# Replacements in a nanobody designed against nucleoside diphosphate kinase

The target was a bacterial nucleoside diphosphate kinase.

Target sequence: MERTLFLIKPDAVSKKIAGKIIDILEKNDLHIAEMKMLRLDTETAEKFYKEHKNKKFYHKLIKYVTSGPIIAMVLEGEDAIKRARKIIGSTDPKKAEPGTIRNLFGTDRTYNAVHASDSPESAEYEINIIFNNNENN

Starting nanobody, numbered sequentially along the chain: EVQLVESGGGLVQPGGSLTLSCAASGFAFKDYLNAWYRQAPGKKRELVAFIMPTGVTMYMDSVKGRFTISRDNAKNSVYLQMNSLRAEDTAVYYCAAFNLGPLKASWGQGTLVTVSS

In silico complex, binder last:
């Protein structure tokens, strides 16, 4: 079973639409293997988004994802990484295909409701940061 | 296959009201998220409102308090009540149905709403 990391970001949590997003995931046969609600501190968020460090939006992104609670999930399923990416749509909600989570629930490129891992390598890395972050184990 | 037919568009003055209707034909209407999108000339198609099978609704910010989406499962129909219309609401309005399982969309042909003095 392929695994991917999925986050419901602070804007979606504050709009009280987390349950709607979870319903869509389960209706698309993505199994929730692990789930927790947490606040990211800045250090953890910077590790999570290390690939974006040199982007002009980076500091806005870190401030946003640490601004409130998130819901993190490990999703399992056949081809889960690609399927989760298709379900959430493009990063910019206005460019995301109609019916995707970002098109329905996102506001802009930063406040885009959700995150899903984009590769097996990213999925492993992101799962470890969120769910297995004890580096001295 | 779900087929969608919009009606109720037309010419209306600013501040006026219109009700758009979308009649669906097909077997499994109850499992669909229904939405209204609109497309103004030269603009991208944008989400206006949706209603989930459970009855939960969402609206774009600029229409909150003015528009109301509803559905009637017995009639396989979706409605958009548009009040306090403004010139910027002028667009072709499209009914959409999304099967949440495969997340597959069906679209209507569109109905024109013109808000003009």
């Amino acid at each position: 079973m392929e695994r991917t990391l999925f986050l419901i970001k602070p804007d979606a949590v504050s709009k009280k639409i987390a349950g709607k997003i979870i319903d869509i995931l389960e209706k698309n046969d993505l199994h929730i293997a692990e789930m927790k609600m947490l606040r990211l501190d800045t250090e953890t968020a910077e590790k999570f988004y290390k690939e974006h460090k040199n982007k002009k939006f980076y500091h806005k992104l870190i401030k946003y994802v640490t601004s409130g609670p998130i819901i993190a999930m490990v999703l399992e399923g056949e081809d889960a990484i690609k399927r989760a990416r298709k379900i959430i749509g493009s990063t910019d909600p206005k460019k995301a295909e109609p019916g995707t989570i970002r098109n329905l629930f996102g506001t802009d490129r930063t406040y885009n409701a959700v995150h899903a891992s984009d590769s097996p390598e990213s999925a492993e890395y992101e799962i470890n940061i969120i769910f297995n972050n004890n580096e001295n184990n | 296959e779900v087929q969608l037919v919009e009606s109720g568009g037309g010419l209306v003055q600013p501040g006026g009201s219109l009700t758009l209707s979308c009649a669906a034909s097909g077997f499994a209407f109850k499992d669909y998220l229904n939405a209204w999108y609109r497309q103004a000339p030269g603009k991208k198609r944008e989400l206006v409102a949706f209603i989930m099978p459970t009855g939960v609704t969402m609206y774009m910010d600029s229409v909150k308090g003015r528009f109301t989406i509803s559905r009637d499962n017995a009639k396989n129909s979706v409605y958009l009540q548009m009040n306090s219309l403004r010139a910027e609401d002028t667009a072709v309005y499209y009914c959409a149905a999304f099967n949440l399982g495969p997340l597959k969309a069906s679209w209507g042909q569109g109905t024109l709403v013109t808000v003009s003095s």

All structures and binding outcomes here were predicted by computation, and none was measured.

## V56E

The first mutant, V56E in CDR2, ranked higher than the starting design and became the template. Glu56 lay against target Lys20, as Val56 had. No salt bridge appeared, but a negative charge near that lysine plausibly improved the electrostatic match.

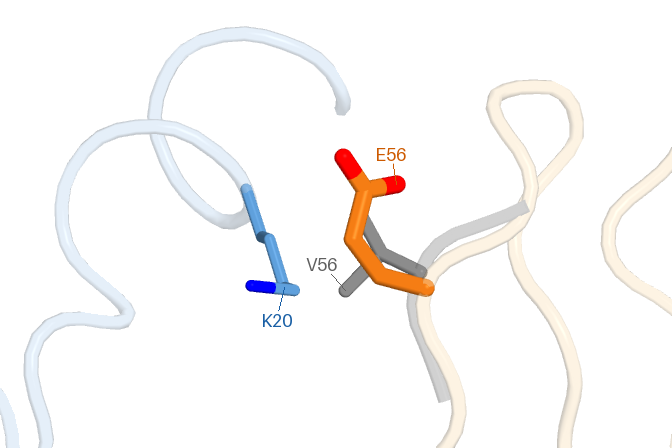
V56E beside target Lys20, with the old side chain gray, the new one orange and the target blue. Dashes in these pictures mark polar contacts in a single prediction; the text follows the consensus of the predictions, so the two can differ.

## G101D

G101D, in CDR3, came out behind the template in the prediction. Gly101 had only brushed target Asn28 and Gly99, whereas Asp101 rested against target Lys27. An acid beside a lysine looks attractive, so the cost may have come from losing glycine's small size or backbone freedom.

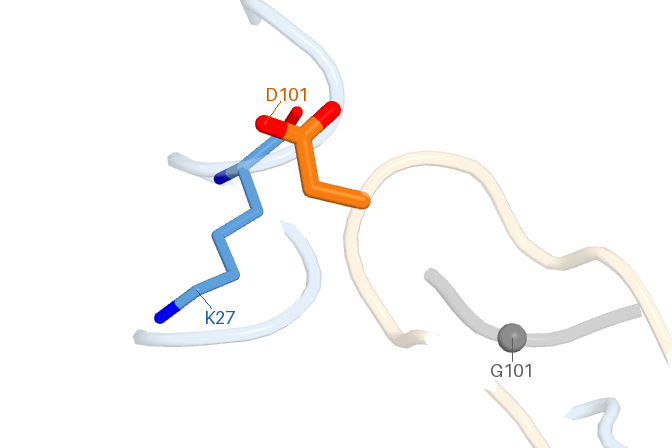
G101D near target Lys27, with the old binder superimposed on the new pose.

## F50E and L100F

Together, F50E and L100F ranked lower. Phe50 had covered target Leu104 and Phe105, while Glu50 reached only Leu104, and binder Leu33 and Met58 picked up Phe105. Binder position 100 traded packing against target Lys27 for Ile24 and Leu104. A carboxylate on a hydrophobic patch seemed the likelier liability, though this mutant could not separate the replacements.

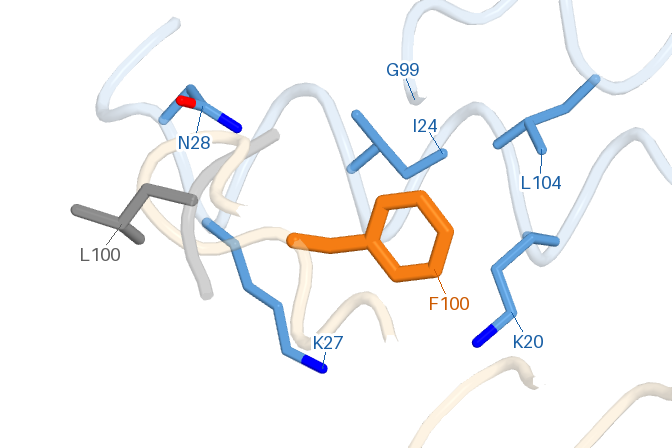
L100F among target Lys20, Ile24, Lys27, Asn28, Gly99 and Leu104.

## L33I and F50Y

The mutant carrying L33I and F50Y came out behind in the prediction. Leu33 had sat against target Leu104, which the beta-branched Ile33 hardly reached. Tyr50 kept the ring's contacts with target Leu104 and Phe105 but brought a hydroxyl to a greasy surface. Looser packing, added polarity or both could have been responsible.

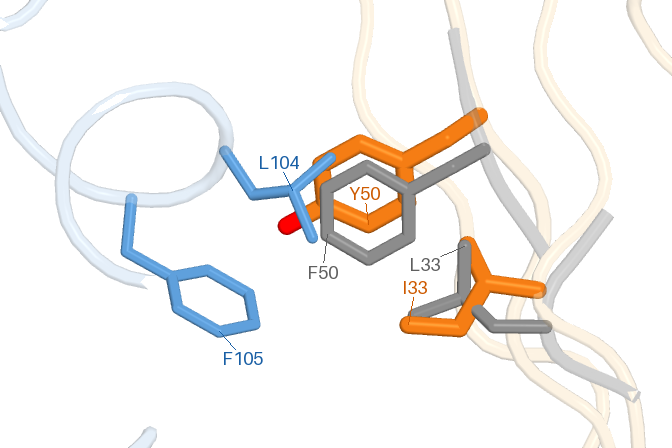
F50Y and L33I with target Leu104 and Phe105.

## M52H, F98M and L100W

Combining M52H, F98M and L100W gave a mutant that ranked far lower. In the template, Met52 had met target Lys20, Phe98 had lain over target Pro98 and Gly99, and Leu100 had leaned on target Lys27. The mutant could not be placed reliably, so its contacts offered no explanation. Disturbing these separate footholds at once may have been too much.

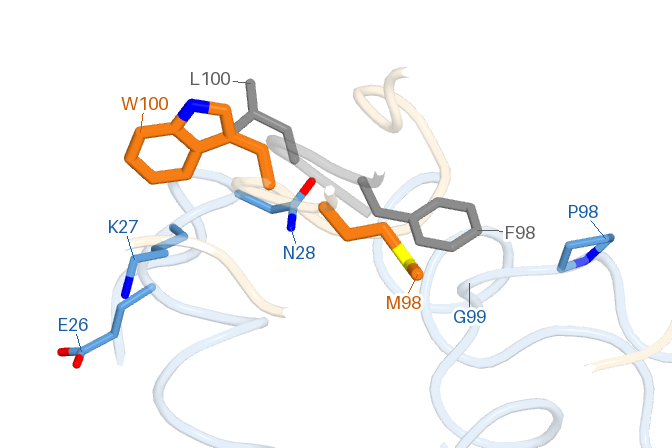
L100W and F98M with target Glu26, Lys27, Asn28, Pro98 and Gly99.

## M52E and G101L

M52E with G101L ranked below the template. Glu52 kept methionine's packing against target Lys20 and added a salt bridge to it, and binder Glu56 now bridged to the same lysine. Leu101 pressed against target Lys27 and Asn28, where glycine had made little contact. These gains did not explain the result, though glycine's loss was again a suspect.

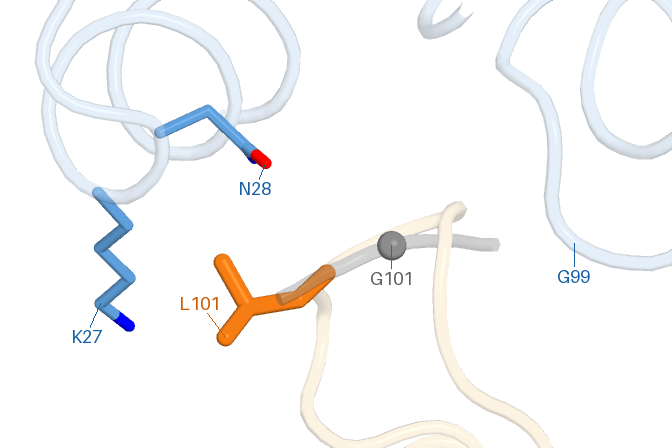
G101L beside target Lys27, Asn28 and Gly99.

## P102K

P102K came out about level in the prediction and was not kept. Pro102 had grazed target Gly99, and Lys102 merely grazed target Asn28. With neither side chain much engaged, the position appeared to contribute little.

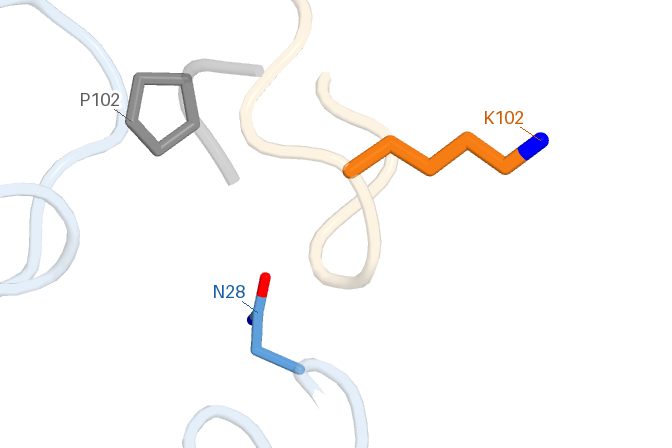
P102K near target Asn28, with the old binder overlaid on the new pose.

## P102L and L103T

Pairing P102L with L103T put the mutant behind in the prediction. Leu102 stayed peripheral, just reaching target Asn28. Leu103 had packed against target Lys86, but the shorter, polar Thr103 found no lasting partner. That lost packing was the more probable cause.

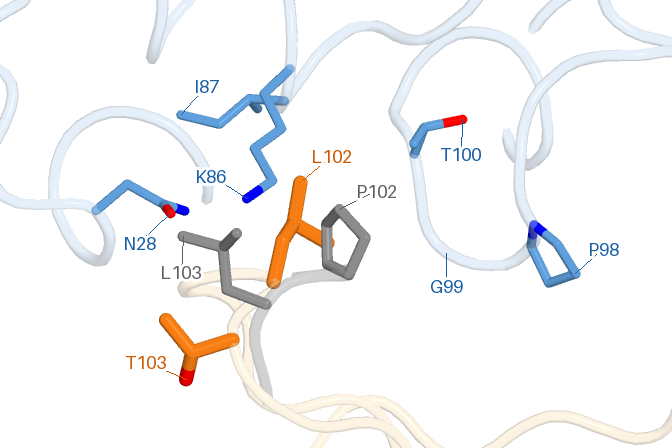
L103T and P102L with target Asn28, Lys86, Ile87 and Pro98 to Thr100.

## F50E

On its own, F50E ranked lower. Glu50 again held target Leu104 and lost Phe105, which binder Met58 took up. This replacement was therefore unfavorable even without L100F, presumably because glutamate is costly to desolvate and covers nonpolar side chains less well than a ring does.

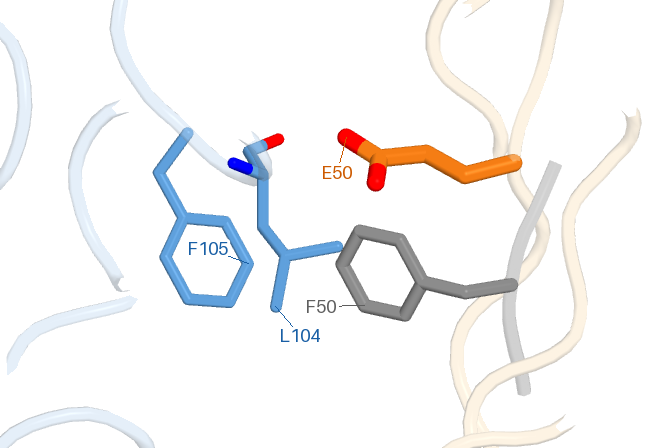
F50E against target Leu104 and Phe105.

## T54D and F98L

With T54D and F98L, the mutant came out far ahead in the prediction, and both were carried into the template. Like Thr54, Asp54 had no persistent target contact. Leu98 gave up phenylalanine's packing against target Pro98 and Gly99, and only skimmed Gly99 and Leu104.

The gains lay elsewhere: binder Glu56 formed a salt bridge with target Lys20, and binder Leu103 settled onto target Gly99. A smaller residue may have let CDR3 seat differently, or the extra acid may have suited the nearby positive charge. Neither replacement could be credited alone.

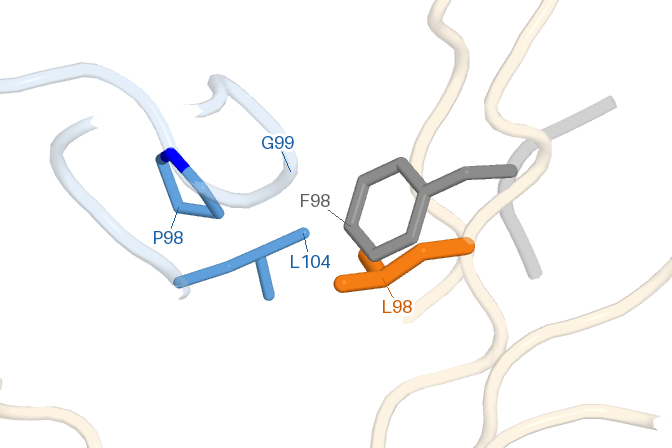
F98L with target Pro98, Gly99 and Leu104.

## G101I and P102N

G101I plus P102N ranked far lower than the new template. Before and after, binder position 101 lightly touched target Lys27 and Asn28, and position 102 only Asn28. Around them, binder Leu103 moved from target Gly99 to Ile87, while binder Met58 and Leu100 gained target Ile17 and Lys27, respectively. These shifts hardly explained so large a drop, but replacing adjacent glycine and proline residues could have strained the loop.

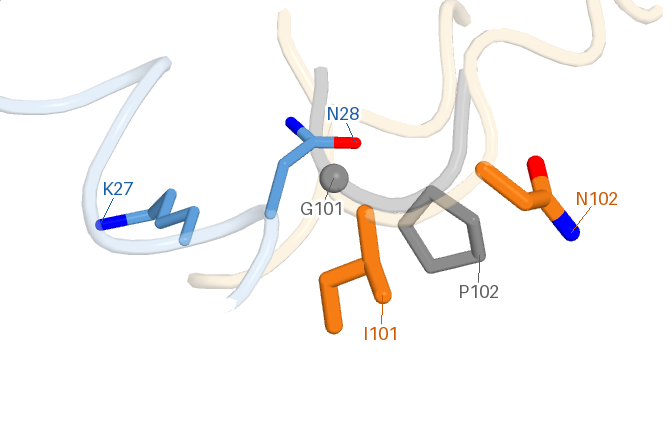
G101I and P102N beside target Lys27 and Asn28.

## L33G and E56Y

The combination of L33G and E56Y ranked about even with the template, which stayed unchanged. Gly33 lost leucine's contact with target Leu104, while binder Leu98 closed onto that residue and binder Leu103 gained target Ile87. Tyr56 spanned target Ile17 and Lys20, and binder Asp54 took over the salt bridge from Glu56. Gains and losses may have cancelled.

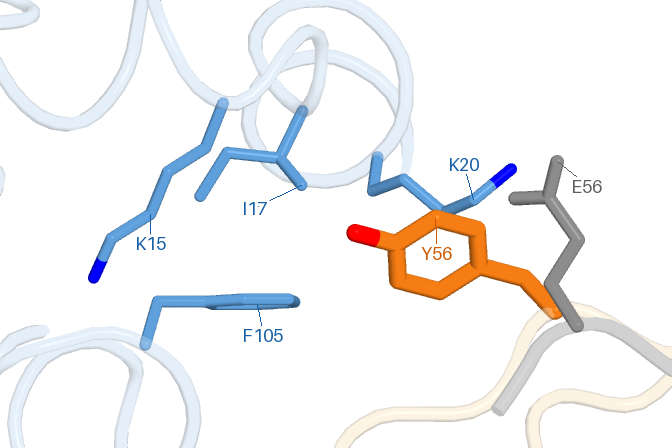
E56Y among target Lys15, Ile17, Lys20 and Phe105.

## E56F, P102K and K104E

The mutant with E56F, P102K and K104E came out ahead in the prediction and became the template. Phe56 lay across target Ile17 and Lys20, and the salt bridge again passed to binder Asp54. Binder Leu100 gained target Lys27, and binder Leu103 exchanged target Gly99 for Lys86.

Binder Lys102 scarcely touched target Asn28, and binder position 104 made no stable contact as either residue. The contacts thus pointed to the pairing of ring and acid in CDR2, although the CDR3 charge changes could also have contributed.

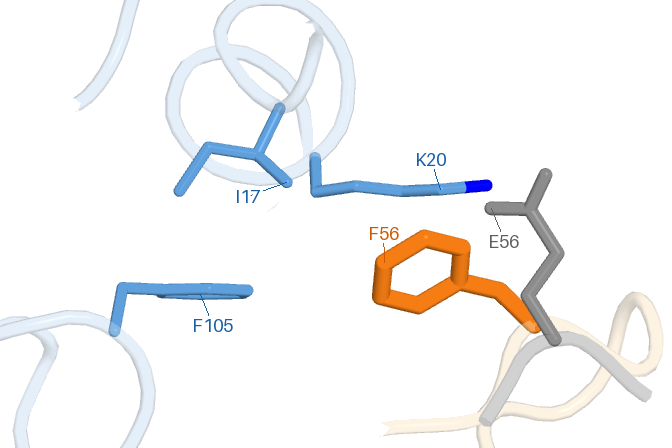
E56F with target Ile17, Lys20 and Phe105.

## M52Y, L98N and L103Y

Introduced together, M52Y, L98N and L103Y ranked lower. Tyr52 stayed on target Lys20 and added a hydrogen bond to target Asp23. Asn98 kept leucine's contact with target Gly99, while Tyr103 retained target Lys86 but lost Thr100. Giving up the CDR3 leucines for more polar residues may have outweighed the new bond.

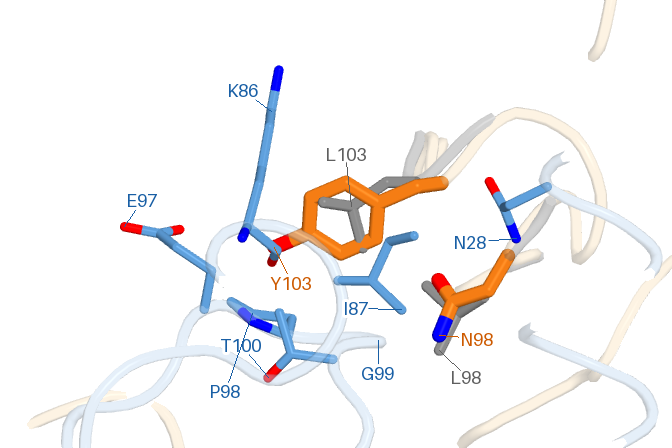
L103Y and L98N with target Asn28, Lys86, Ile87 and Glu97 to Thr100.

## D31R and M52R

D31R and M52R left the mutant far behind in the prediction. Binder position 31 had no steady partner either way. Arg52 remained against target Lys20 and formed a salt bridge with target Asp23, but the bridge from binder Asp54 to Lys20 disappeared. Binder Leu100 also lost target Lys27, and binder Leu103 swapped target Thr100 for Ile87. The added positive charge probably suited this lysine-rich face poorly.

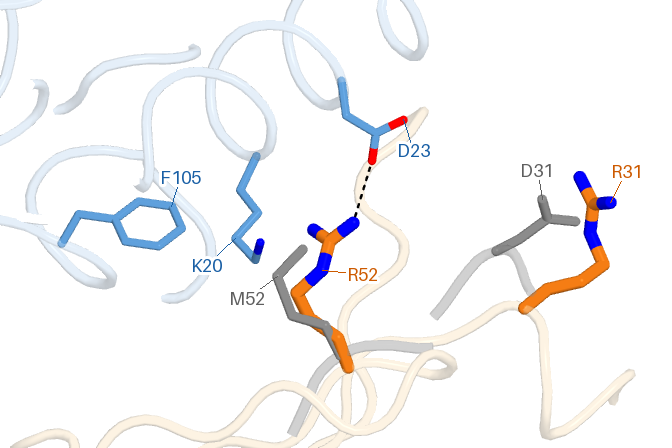
M52R and D31R with target Lys20, Asp23 and Phe105.

## F56Q, L98T and L100R

The mutant bearing F56Q, L98T and L100R ranked far lower. In the template, Phe56 had covered target Ile17 and Lys20, Leu98 had met target Gly99, and Leu100 had lain along target Lys27 with its backbone hydrogen-bonded to target Asn28. The new pose was too uncertain for contacts to be read. Lost hydrophobic surface and an arginine near target Lys27 were both possible causes.

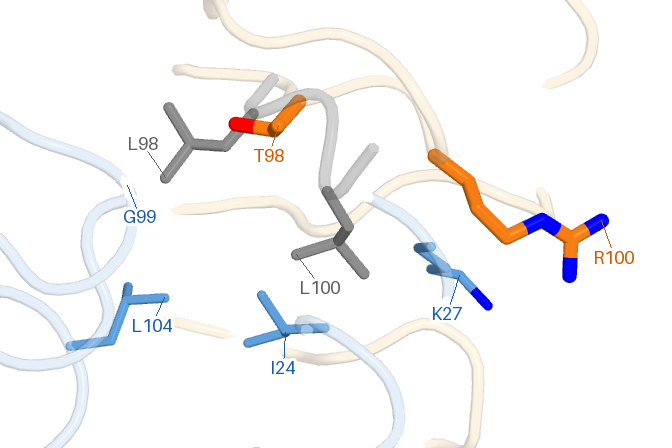
L100R and L98T, superimposed on the earlier design's pose, with target Ile24, Lys27, Gly99 and Leu104.

## The final design: T54D, V56F, F98L, P102K and K104E

The best design overall was the template established by E56F, P102K and K104E. It ranked far higher than the start, and its interface was predicted with confidence.

Final sequence: EVQLVESGGGLVQPGGSLTLSCAASGFAFKDYLNAWYRQAPGKKRELVAFIMPDGFTMYMDSVKGRFTISRDNAKNSVYLQMNSLRAEDTAVYYCAALNLGKLEASWGQGTLVTVSS

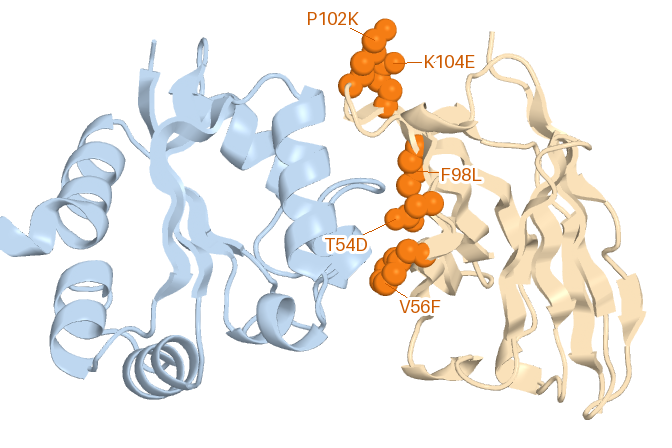
The whole final complex, with the target pale blue, the binder pale orange and side chains that differ from the start as orange spheres.

## What the predictions favored

The predictions favored hydrophobic cover for target Leu104 and Phe105, supplied by binder Leu33, Leu47, Phe50 and Met58. Around target Lys20 they favored packing combined with a nearby acid: binder Met52 and Phe56 lay against the lysine, Asp54 paired with its charge, and Phe56 also reached target Ile17.

In CDR3, the preferred design placed Leu98 on target Gly99, Leu100 on target Lys27 with a backbone hydrogen bond to Asn28, and Leu103 on target Lys86 and Thr100. Framework Tyr37 and Trp107, which were never varied, rested on target Pro98, and Tyr37 hydrogen-bonded to target Asn103.

The clearest binder residues to avoid were glutamate at 50 and aspartate at 101, each tested alone, and every mutant lacking Gly101 ranked lower. Combined replacements also argued, less directly, against added arginines and against more polar residues in place of the CDR3 leucines. An extra salt bridge or hydrogen bond was no guarantee of a higher rank.